The nanobody covered a largely helical surface of its target, a DUF7673 domain-containing protein from Pseudomonas. This surface mixed hydrophobic side chains with polar and charged ones, and short stretches of loop bordered it.

Target sequence: MKATLDPDTQHALELLLTTAQYDTEQGRVAASFLLSWWNDIDPPRFALTDVWVLNQELAQACAQLFSWLAVHHVPPDLLGFRVPFEALASAWRDRV

Starting nanobody (VHH) sequence: EVQLVESGGGLVQPGGSLRLSCAASGRTSNTYTLGWFRQAPGKGRELVASILVLFGNTYYPDSVEGRFTISRDNAKRMVYLQMNSLRAEDTAVYYCAADTLDPDGYSTRYWGQGTQVTVSS

Structure prediction before any mutation:
């Protein structure tokens, strides 16, 4: 069964996922935030104050996504994002 | 700057189909999402389709899911919206949009001028 995001949450996910592709401090934090949601055996560490590193738009994207997942207990796989999250996990696994 | 030009709008009967096109030009290399929005008279713009450039994931709200399909041709820098099973409530000005990401992580959305779609008997 495929769950559907609202447009604002979809946008937040797209922005964070794209940011996470870059080897930057903001990219690292975006990746750790996203992978904490997907998490399997050894997730990257994400502390709440890590969002203080993010610019305001990225921090708001995290807040938007967190608010959604607090109500909808759905993994990225069921939203159709398995492939992007697998790629993200692979890219960042050796850096943790 | 990204420049977007829509085409393909027109008058169509209920149940009909229409294909919209959007030509992108300018600095498009930092575009991460391409989409289509629509605006009916007296209403705000609403998203009807988007595609995540890097991974190809698509998104549709429930109102058009199964009827509308977004696609793109990177070589031609074109974005398309195939609209099937059109209804009167689909009548609107349709806008192509591109979201870009700057190095500081801020997003900017660029809009085309719009193309009118009218669904009427």
């Amino acid at each position: 069964m495929k769950a559907t995001l609202d447009p604002d949450t979809q946008h937040a996910l797209e922005l964070l996922l794209t940011t996470a592709q870059y080897d930057t401090e903001q990219g690292r934090v975006a990746a750790s935030f996203l992978l904490s949601w997907w998490n399997d055996i050894d997730p990257p560490r994400f502390a709440l104050t890590d969002v203080w590193v993010l610019n305001q738009e990225l921090a708001q994207a995290c807040a938007q996504l967190f608010s959604w997942l607090a109500v909808h207990h759905v993994p990225p796989d069921l939203l159709g994002f398995r492939v992007p999250f697998e790629a993200l996990a692979s890219a960042w696994r050796d850096r943790v | 700057e990204v420049q977007l030009v829509e085409s393909g709008g027109g008058l169509v009967q209920p149940g009909g189909s229409l294909r919209l096109s959007c030509a992108a030009s300018g600095r498009t290399s930092n575009t991460y999402t391409l989409g289509w929005f629509r605006q009916a008279p007296g209403k705000g713009r609403e998203l009807v389709a988007s595609i995540l450039v890097l991974f190809g994931n698509t998104y549709y709200p429930d109102s058009v899911e199964g009827r509308f399909t977004i696609s793109r041709d990177n070589a031609k820098r074109m974005v398309y919206l195939q609209m099937n099973s059109l209804r009167a409530e689909d009548t609107a000005v349709y806008y192509c949009a591109a979201d870009t990401l700057d190095p500081d992580g801020y997003s900017t959305r660029y809009w085309g001028q719009g193309t009118q779609v009218t669904v009427s008997s």

Structures and binding effects were all computed, not measured. Numbering runs sequentially along each chain, without an antibody scheme. Each mutant was built on and compared with the parent sequence, the best design up to that point. Changed residues always belong to the nanobody.

## Mutant 1

Aspartate went in place of Leu52 and histidine in place of Tyr59, both in CDR2. Leu52 had rested against target Glu14, while Tyr59 had hydrogen-bonded to the backbone of target Leu5 and contacted Leu5, Pro7 and Gln10. Here the changes sharply lowered predicted binding. No reliable pose emerged; aspartate may have been repelled by Glu14.

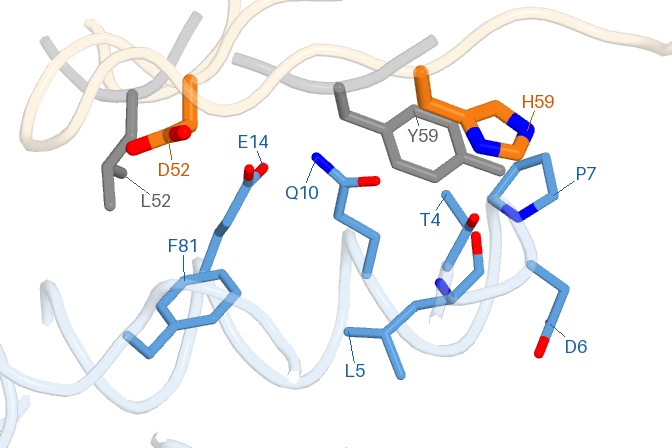
Positions 52 and 59 near target Leu5, Pro7, Gln10 and Glu14, with the old leucine and tyrosine gray, the new aspartate and histidine orange and target residues blue. Each close-up shows one of several predicted models, with close polar atoms joined by dashes; the text goes by what most predictions agree on, which may be fewer bonds.

## Mutant 2

Glycine went in place of Tyr59, and phenylalanine in place of CDR3's Tyr106, which had leaned on target Asn55. For this binder, the pair was predicted to hinder binding severely. The complex could not be modelled with confidence, perhaps because glycine left nothing to cover target Pro7 and Gln10.

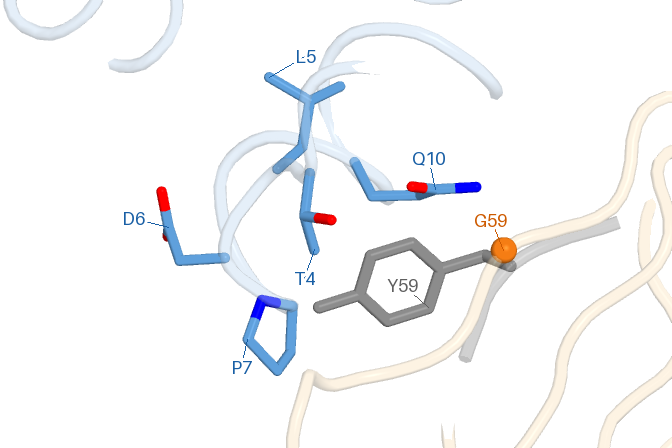
Glycine in place of Tyr59, near target Leu5, Pro7 and Gln10.

## Mutant 3

This mutant had phenylalanine in place of CDR2's Ser50, which had grazed target Glu14, and glycine in place of Tyr106. In summary, the prediction was a major setback. The pose was uncertain, though a ring may have been too bulky for the serine's space.

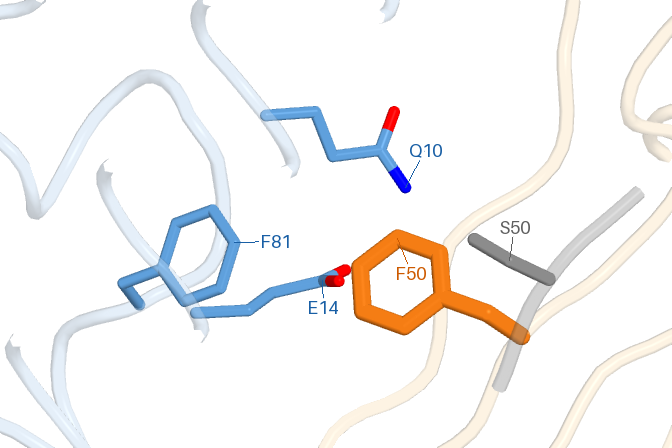
Phenylalanine in place of Ser50, near target Gln10, Glu14 and Phe81.

## Mutant 4

Phenylalanine went in place of both Tyr32 and Leu52, and glycine in place of Tyr106. Tyr32, in CDR1, had lain across target Glu14, Leu15 and Thr18. For this variant, predicted binding improved, and it became the parent sequence.

Phe32 added target His11 to those contacts, and Phe52 reached beyond Glu14 to target Leu17 and Phe81. Nanobody Asp99 gained a hydrogen bond to His11, while Gly106 made only glancing contact and nanobody Gly105 lost its backbone bond to target Asn55. The larger side chain at 52 plausibly buried more hydrophobic surface, but no change was tested alone.

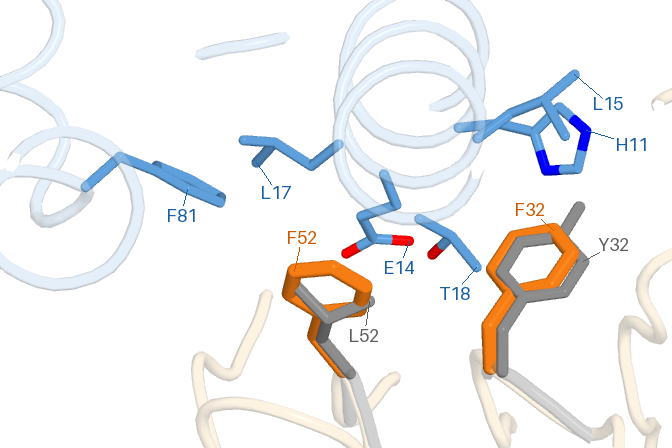
Phenylalanine in place of Tyr32 and Leu52, near target His11, Glu14, Leu17 and Phe81.

## Mutant 5

Isoleucine went in place of Phe32, leucine in place of Phe52, and alanine in place of Gly105, which had brushed target Leu15, Gln26 and their neighbours. Predicted affinity came out far behind the parent sequence. No dependable pose was found; removing both rings probably weakened the packing around target Glu14.

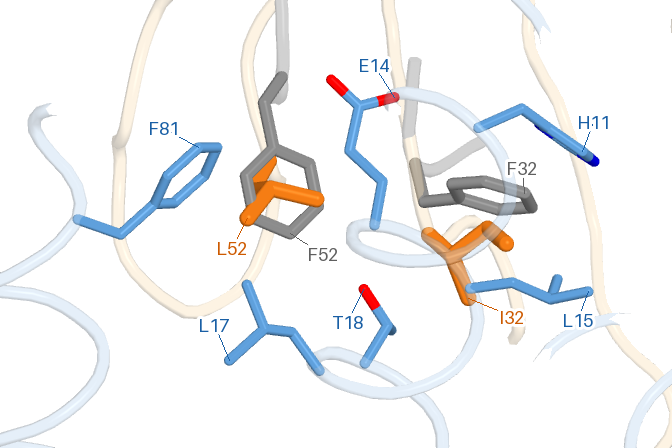
Isoleucine in place of Phe32 and leucine in place of Phe52, near target Glu14, Leu15 and Leu17.

## Mutant 6

Tyrosine went in place of Phe55, glycine in place of Asn57 and threonine in place of Asp104. In CDR2, Phe55 had touched target Pro84 and Ala87, and Asn57 had touched target Phe81 and bonded to the Gly80 backbone. Asp104's backbone had bonded to target Gln26 and Asn55. The mutant was classed as strongly affinity-reducing in the prediction.

Thr104 kept both bonds, but Tyr55 held only Pro84 and Gly57 made no lasting contact. Losing the side chain beside Phe81 was a likely cost.

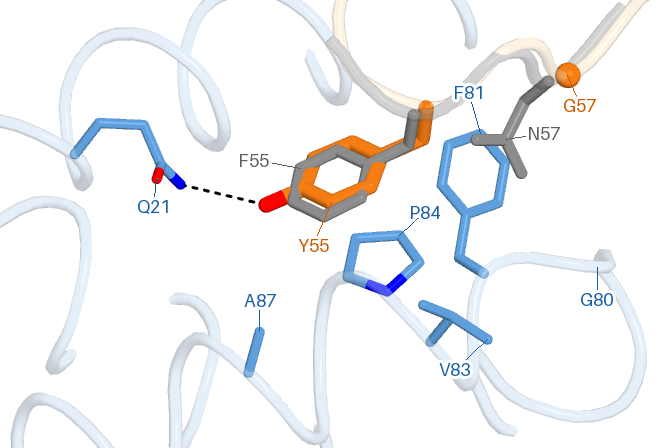
Tyrosine in place of Phe55 and glycine in place of Asn57, near target Gly80, Phe81 and Pro84.

## Mutant 7

Tyrosine went in place of Phe52, phenylalanine in place of Tyr59 and serine in place of CDR3's Leu101. These had contacted, respectively, the target's Leu17–Phe81 patch, Pro7 and Tyr22. Here computed binding fell steeply. With no trustworthy pose, the cause was unclear, though a hydroxyl at 52 may have suited that hydrophobic patch poorly.

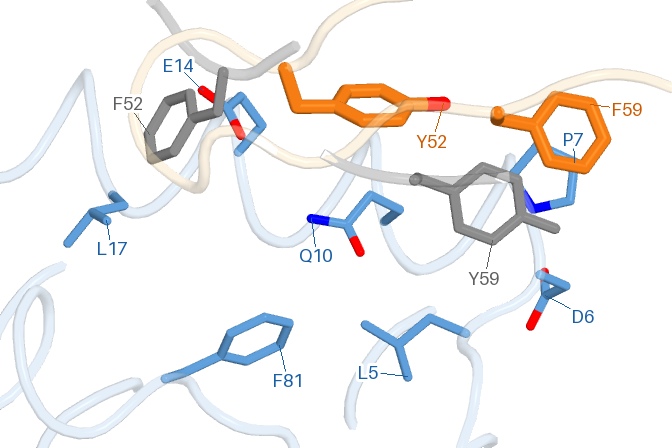
Tyrosine in place of Phe52 and phenylalanine in place of Tyr59, near target Pro7, Leu17 and Phe81.

## Mutant 8

Tyrosine went in place of Phe55 and isoleucine in place of Asn57, the residues facing the target from Gly80 to Ala87. For this binder, the changes helped predicted binding, and both passed into the parent sequence.

Tyr55 lay against target Val83 and Pro84. Ile57 gave up the Gly80 hydrogen bond but contacted both Phe81 and Pro84, suggesting that this nonpolar patch rewarded hydrophobic packing. Since mutant 6 also had Tyr55, its loss more likely came from Gly57 or Thr104.

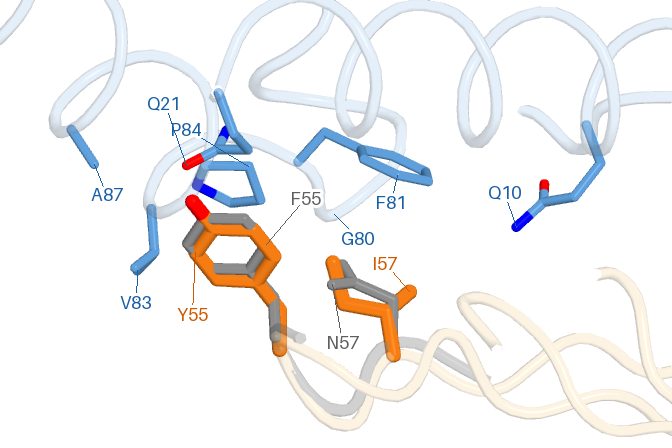
Tyrosine in place of Phe55 and isoleucine in place of Asn57, near target Phe81, Val83 and Pro84.

## Mutant 9

Phenylalanine went in place of Ile57, and methionine in place of Gly106, which had skimmed target Leu15, Asn55 and Glu57. The computed result was a large setback. Phe57 kept isoleucine's partners and Met106 made little contact, but nanobody Phe52 lost target Phe81 and nanobody Tyr55 lost Val83. The ring may have crowded its neighbours.

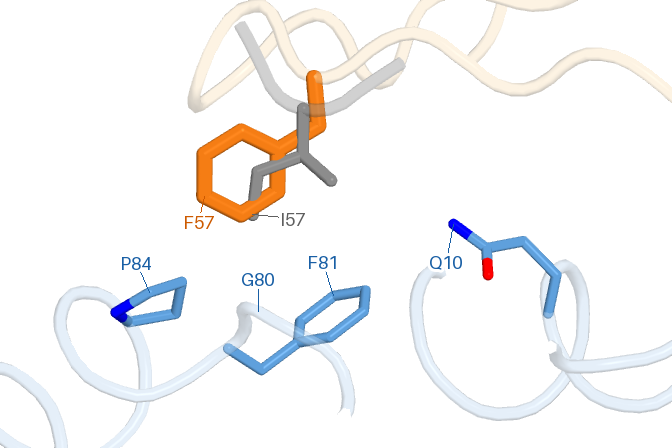
Phenylalanine in place of Ile57, near target Phe81 and Pro84.

## Mutant 10

Leucine went in place of Phe32, which had spanned target His11 to Thr18, and tyrosine in place of Gly106. For this variant, predicted binding deteriorated greatly. Tyr106 met target Asn55, but Leu32 missed His11, and the hydrogen bonds from nanobody Thr33 to target Glu14 and from Asp99 to His11 disappeared. The ring at 32 may have supported this polar network.

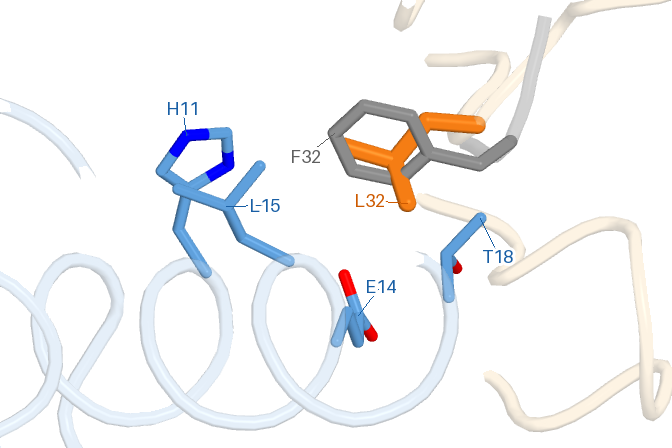
Leucine in place of Phe32, near target His11, Glu14, Leu15 and Thr18.

## Mutant 11

Asparagine went in place of Tyr59, glutamate in place of Asp99 and valine in place of Leu101. Tyr59 had bonded to the target's Leu5 backbone, Asp99 had bonded to His11, and Leu101 had touched Thr18 and Tyr22. Predicted affinity came out about even, and the parent sequence stayed.

Asn59 bonded to the target's Pro7 backbone instead, and Val101 contacted Leu15 and Thr18 and made a backbone bond to Tyr22. Glu99 held His11 but approached the like charge of target Glu57, and nanobody Thr33 lost its bond. Gains and losses apparently cancelled.

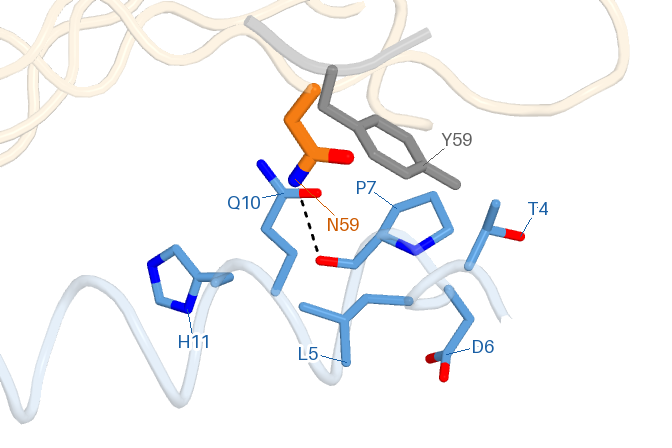
Asparagine in place of Tyr59, near target Leu5, Pro7 and Gln10.

## Mutant 12

Tyrosine went in place of Ile57, and glutamine in place of CDR3's Ser107, which had bonded to target Glu57 through both backbone and side chain. The prediction classed this mutant as strongly affinity-reducing. Gln107 kept only the backbone bond. Tyr57 bonded to the target's Gly80 backbone, yet nanobody Phe52 again lost Phe81, another hint that a ring at 57 interfered.

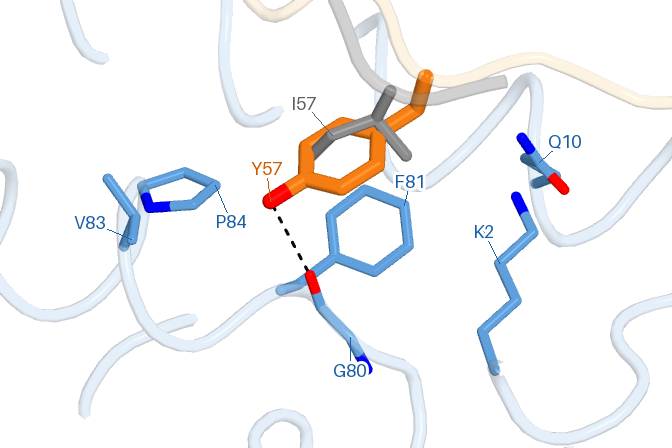
Tyrosine in place of Ile57, near target Gly80, Phe81 and Pro84.

## Mutant 13

Tyrosine went in place of Phe32, phenylalanine in place of Tyr55 and histidine in place of Gly105. The rings had covered target His11 to Thr18 and Val83 to Pro84, while the glycine had made only light contact. Here the changes lowered predicted binding.

Tyr32 bonded to His11 and Phe55 added target Ala87, but His105 found no stable partner. Neighbouring Asp104 lost both backbone bonds to the target, so histidine may have distorted CDR3.

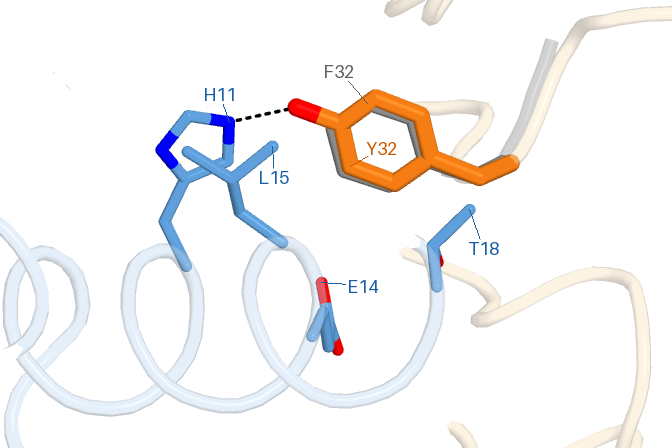
Tyrosine in place of Phe32, near target His11, Glu14, Leu15 and Thr18.

## Mutant 14

Tyrosine went in place of Phe32, and aspartate in place of Ser107, the partner of target Glu57. For this binder, the pair was predicted to hinder binding greatly. No credible pose resulted. Tyr32 had been compatible with a pose before, so suspicion fell on repulsion between Asp107 and Glu57.

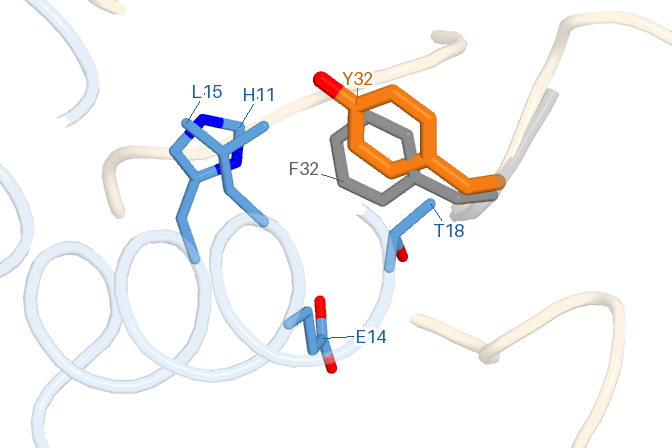
Tyrosine in place of Phe32, laid onto the parent sequence's pose near target His11, Glu14, Leu15 and Thr18.

## Mutant 15

Tyrosine went in place of Thr33, which had bonded to target Glu14, and glutamine in place of Arg109, which had grazed target His11. In summary, a setback was predicted. Tyr33 leaned on His11 instead, nanobody Asp99 lost its packing there, and Gln109 made no consistent contact. The small threonine was probably better placed to bond with Glu14.

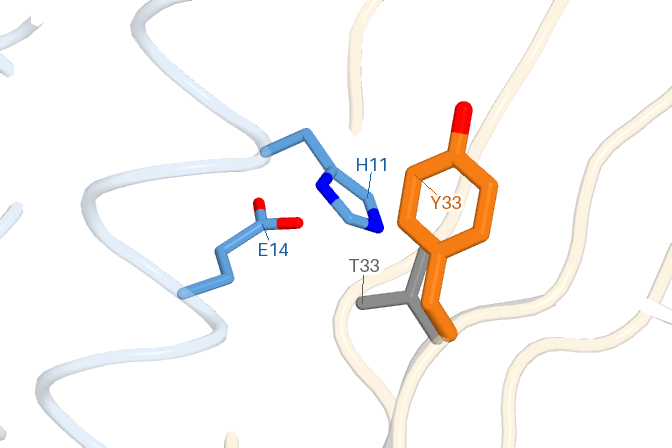
Tyrosine in place of Thr33, near target His11 and Glu14.

## Mutant 16

Proline went in place of Leu54, threonine in place of Ile57 and tyrosine in place of Gly106. Leu54 had rested on target Gln21, and Ile57 on Phe81 and Pro84. For this variant, modelled binding deteriorated. Tyr106 contacted target Asn55 and Glu57, but Pro54 and Thr57 hardly reached the target, so the lost CDR2 packing probably outweighed that gain.

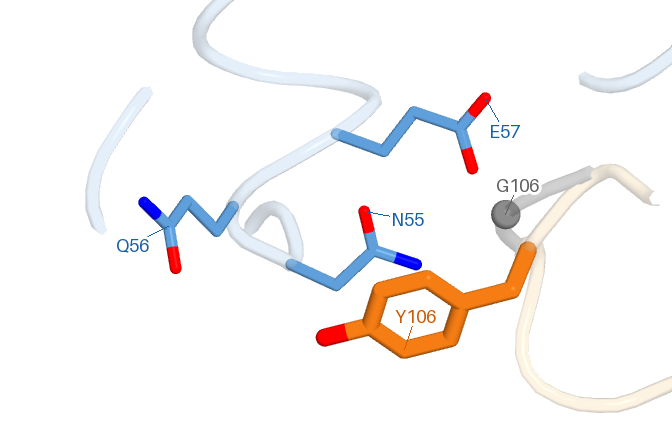
Tyrosine in place of Gly106, near target Asn55 and Glu57.

## Mutant 17

Leucine went in place of Phe32, tryptophan in place of Thr33 and valine in place of Ser107. The first two had engaged target Glu14, and the serine target Glu57. Predicted affinity came out far behind the parent sequence. No pose was convincing enough to explain this, though hydroxyl partners for both glutamates had been removed.

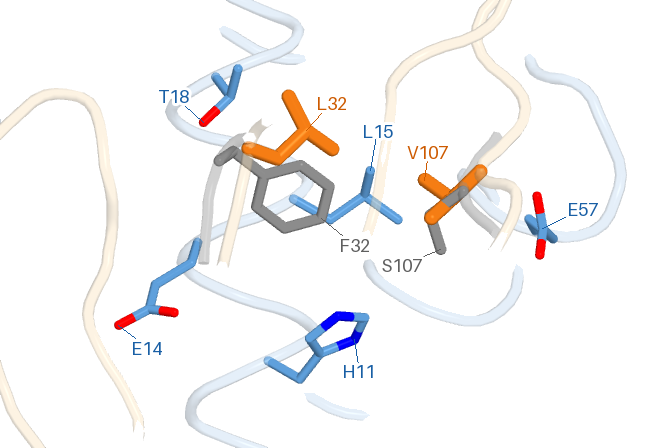
Leucine in place of Phe32 and valine in place of Ser107, near target His11, Glu14 and Glu57.

## What the predictions favored

Mutant 8 was the best design overall, with a confidently modelled interface and predicted binding far better than the start. It carried Phe32, Phe52, Tyr55, Ile57 and Gly106.

Final sequence: EVQLVESGGGLVQPGGSLRLSCAASGRTSNTFTLGWFRQAPGKGRELVASIFVLYGITYYPDSVEGRFTISRDNAKRMVYLQMNSLRAEDTAVYYCAADTLDPDGGSTRYWGQGTQVTVSS

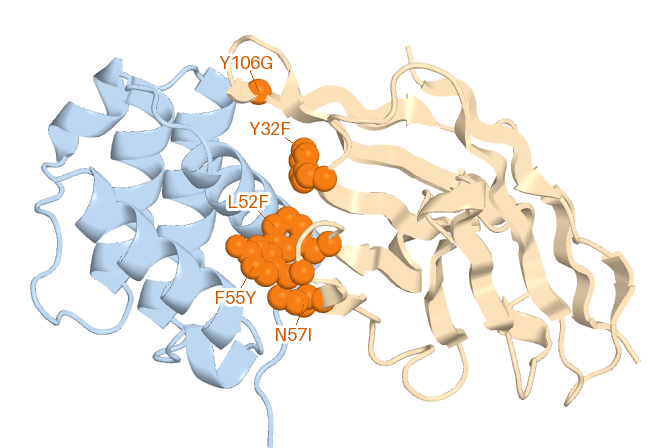
The final complex, with the target pale blue, the nanobody pale orange and side chains differing from the start as orange spheres.

Because changes always came in groups, the preferences at single positions remained inferences. The predictions favored phenylalanine at nanobody position 32, over target His11 to Thr18, and at 52, against Leu17 and Phe81. The target's Phe81–Pro84 patch suited a ring at 55 beside a medium-sized hydrophobic side chain at 57.

Polar contacts completed the interface: small hydroxyl side chains at nanobody 33 and 107 for target Glu14 and Glu57, an acid at 99 for His11, and the backbone at 104 for Gln26 and Asn55. Position 59 did best with a side chain able to cover target Pro7 and bond to nearby backbone. The predictions argued against acids facing the target's glutamates, bulk at 33 or 50, glycine or a ring at 57, and replacing the glycines at 105 and 106.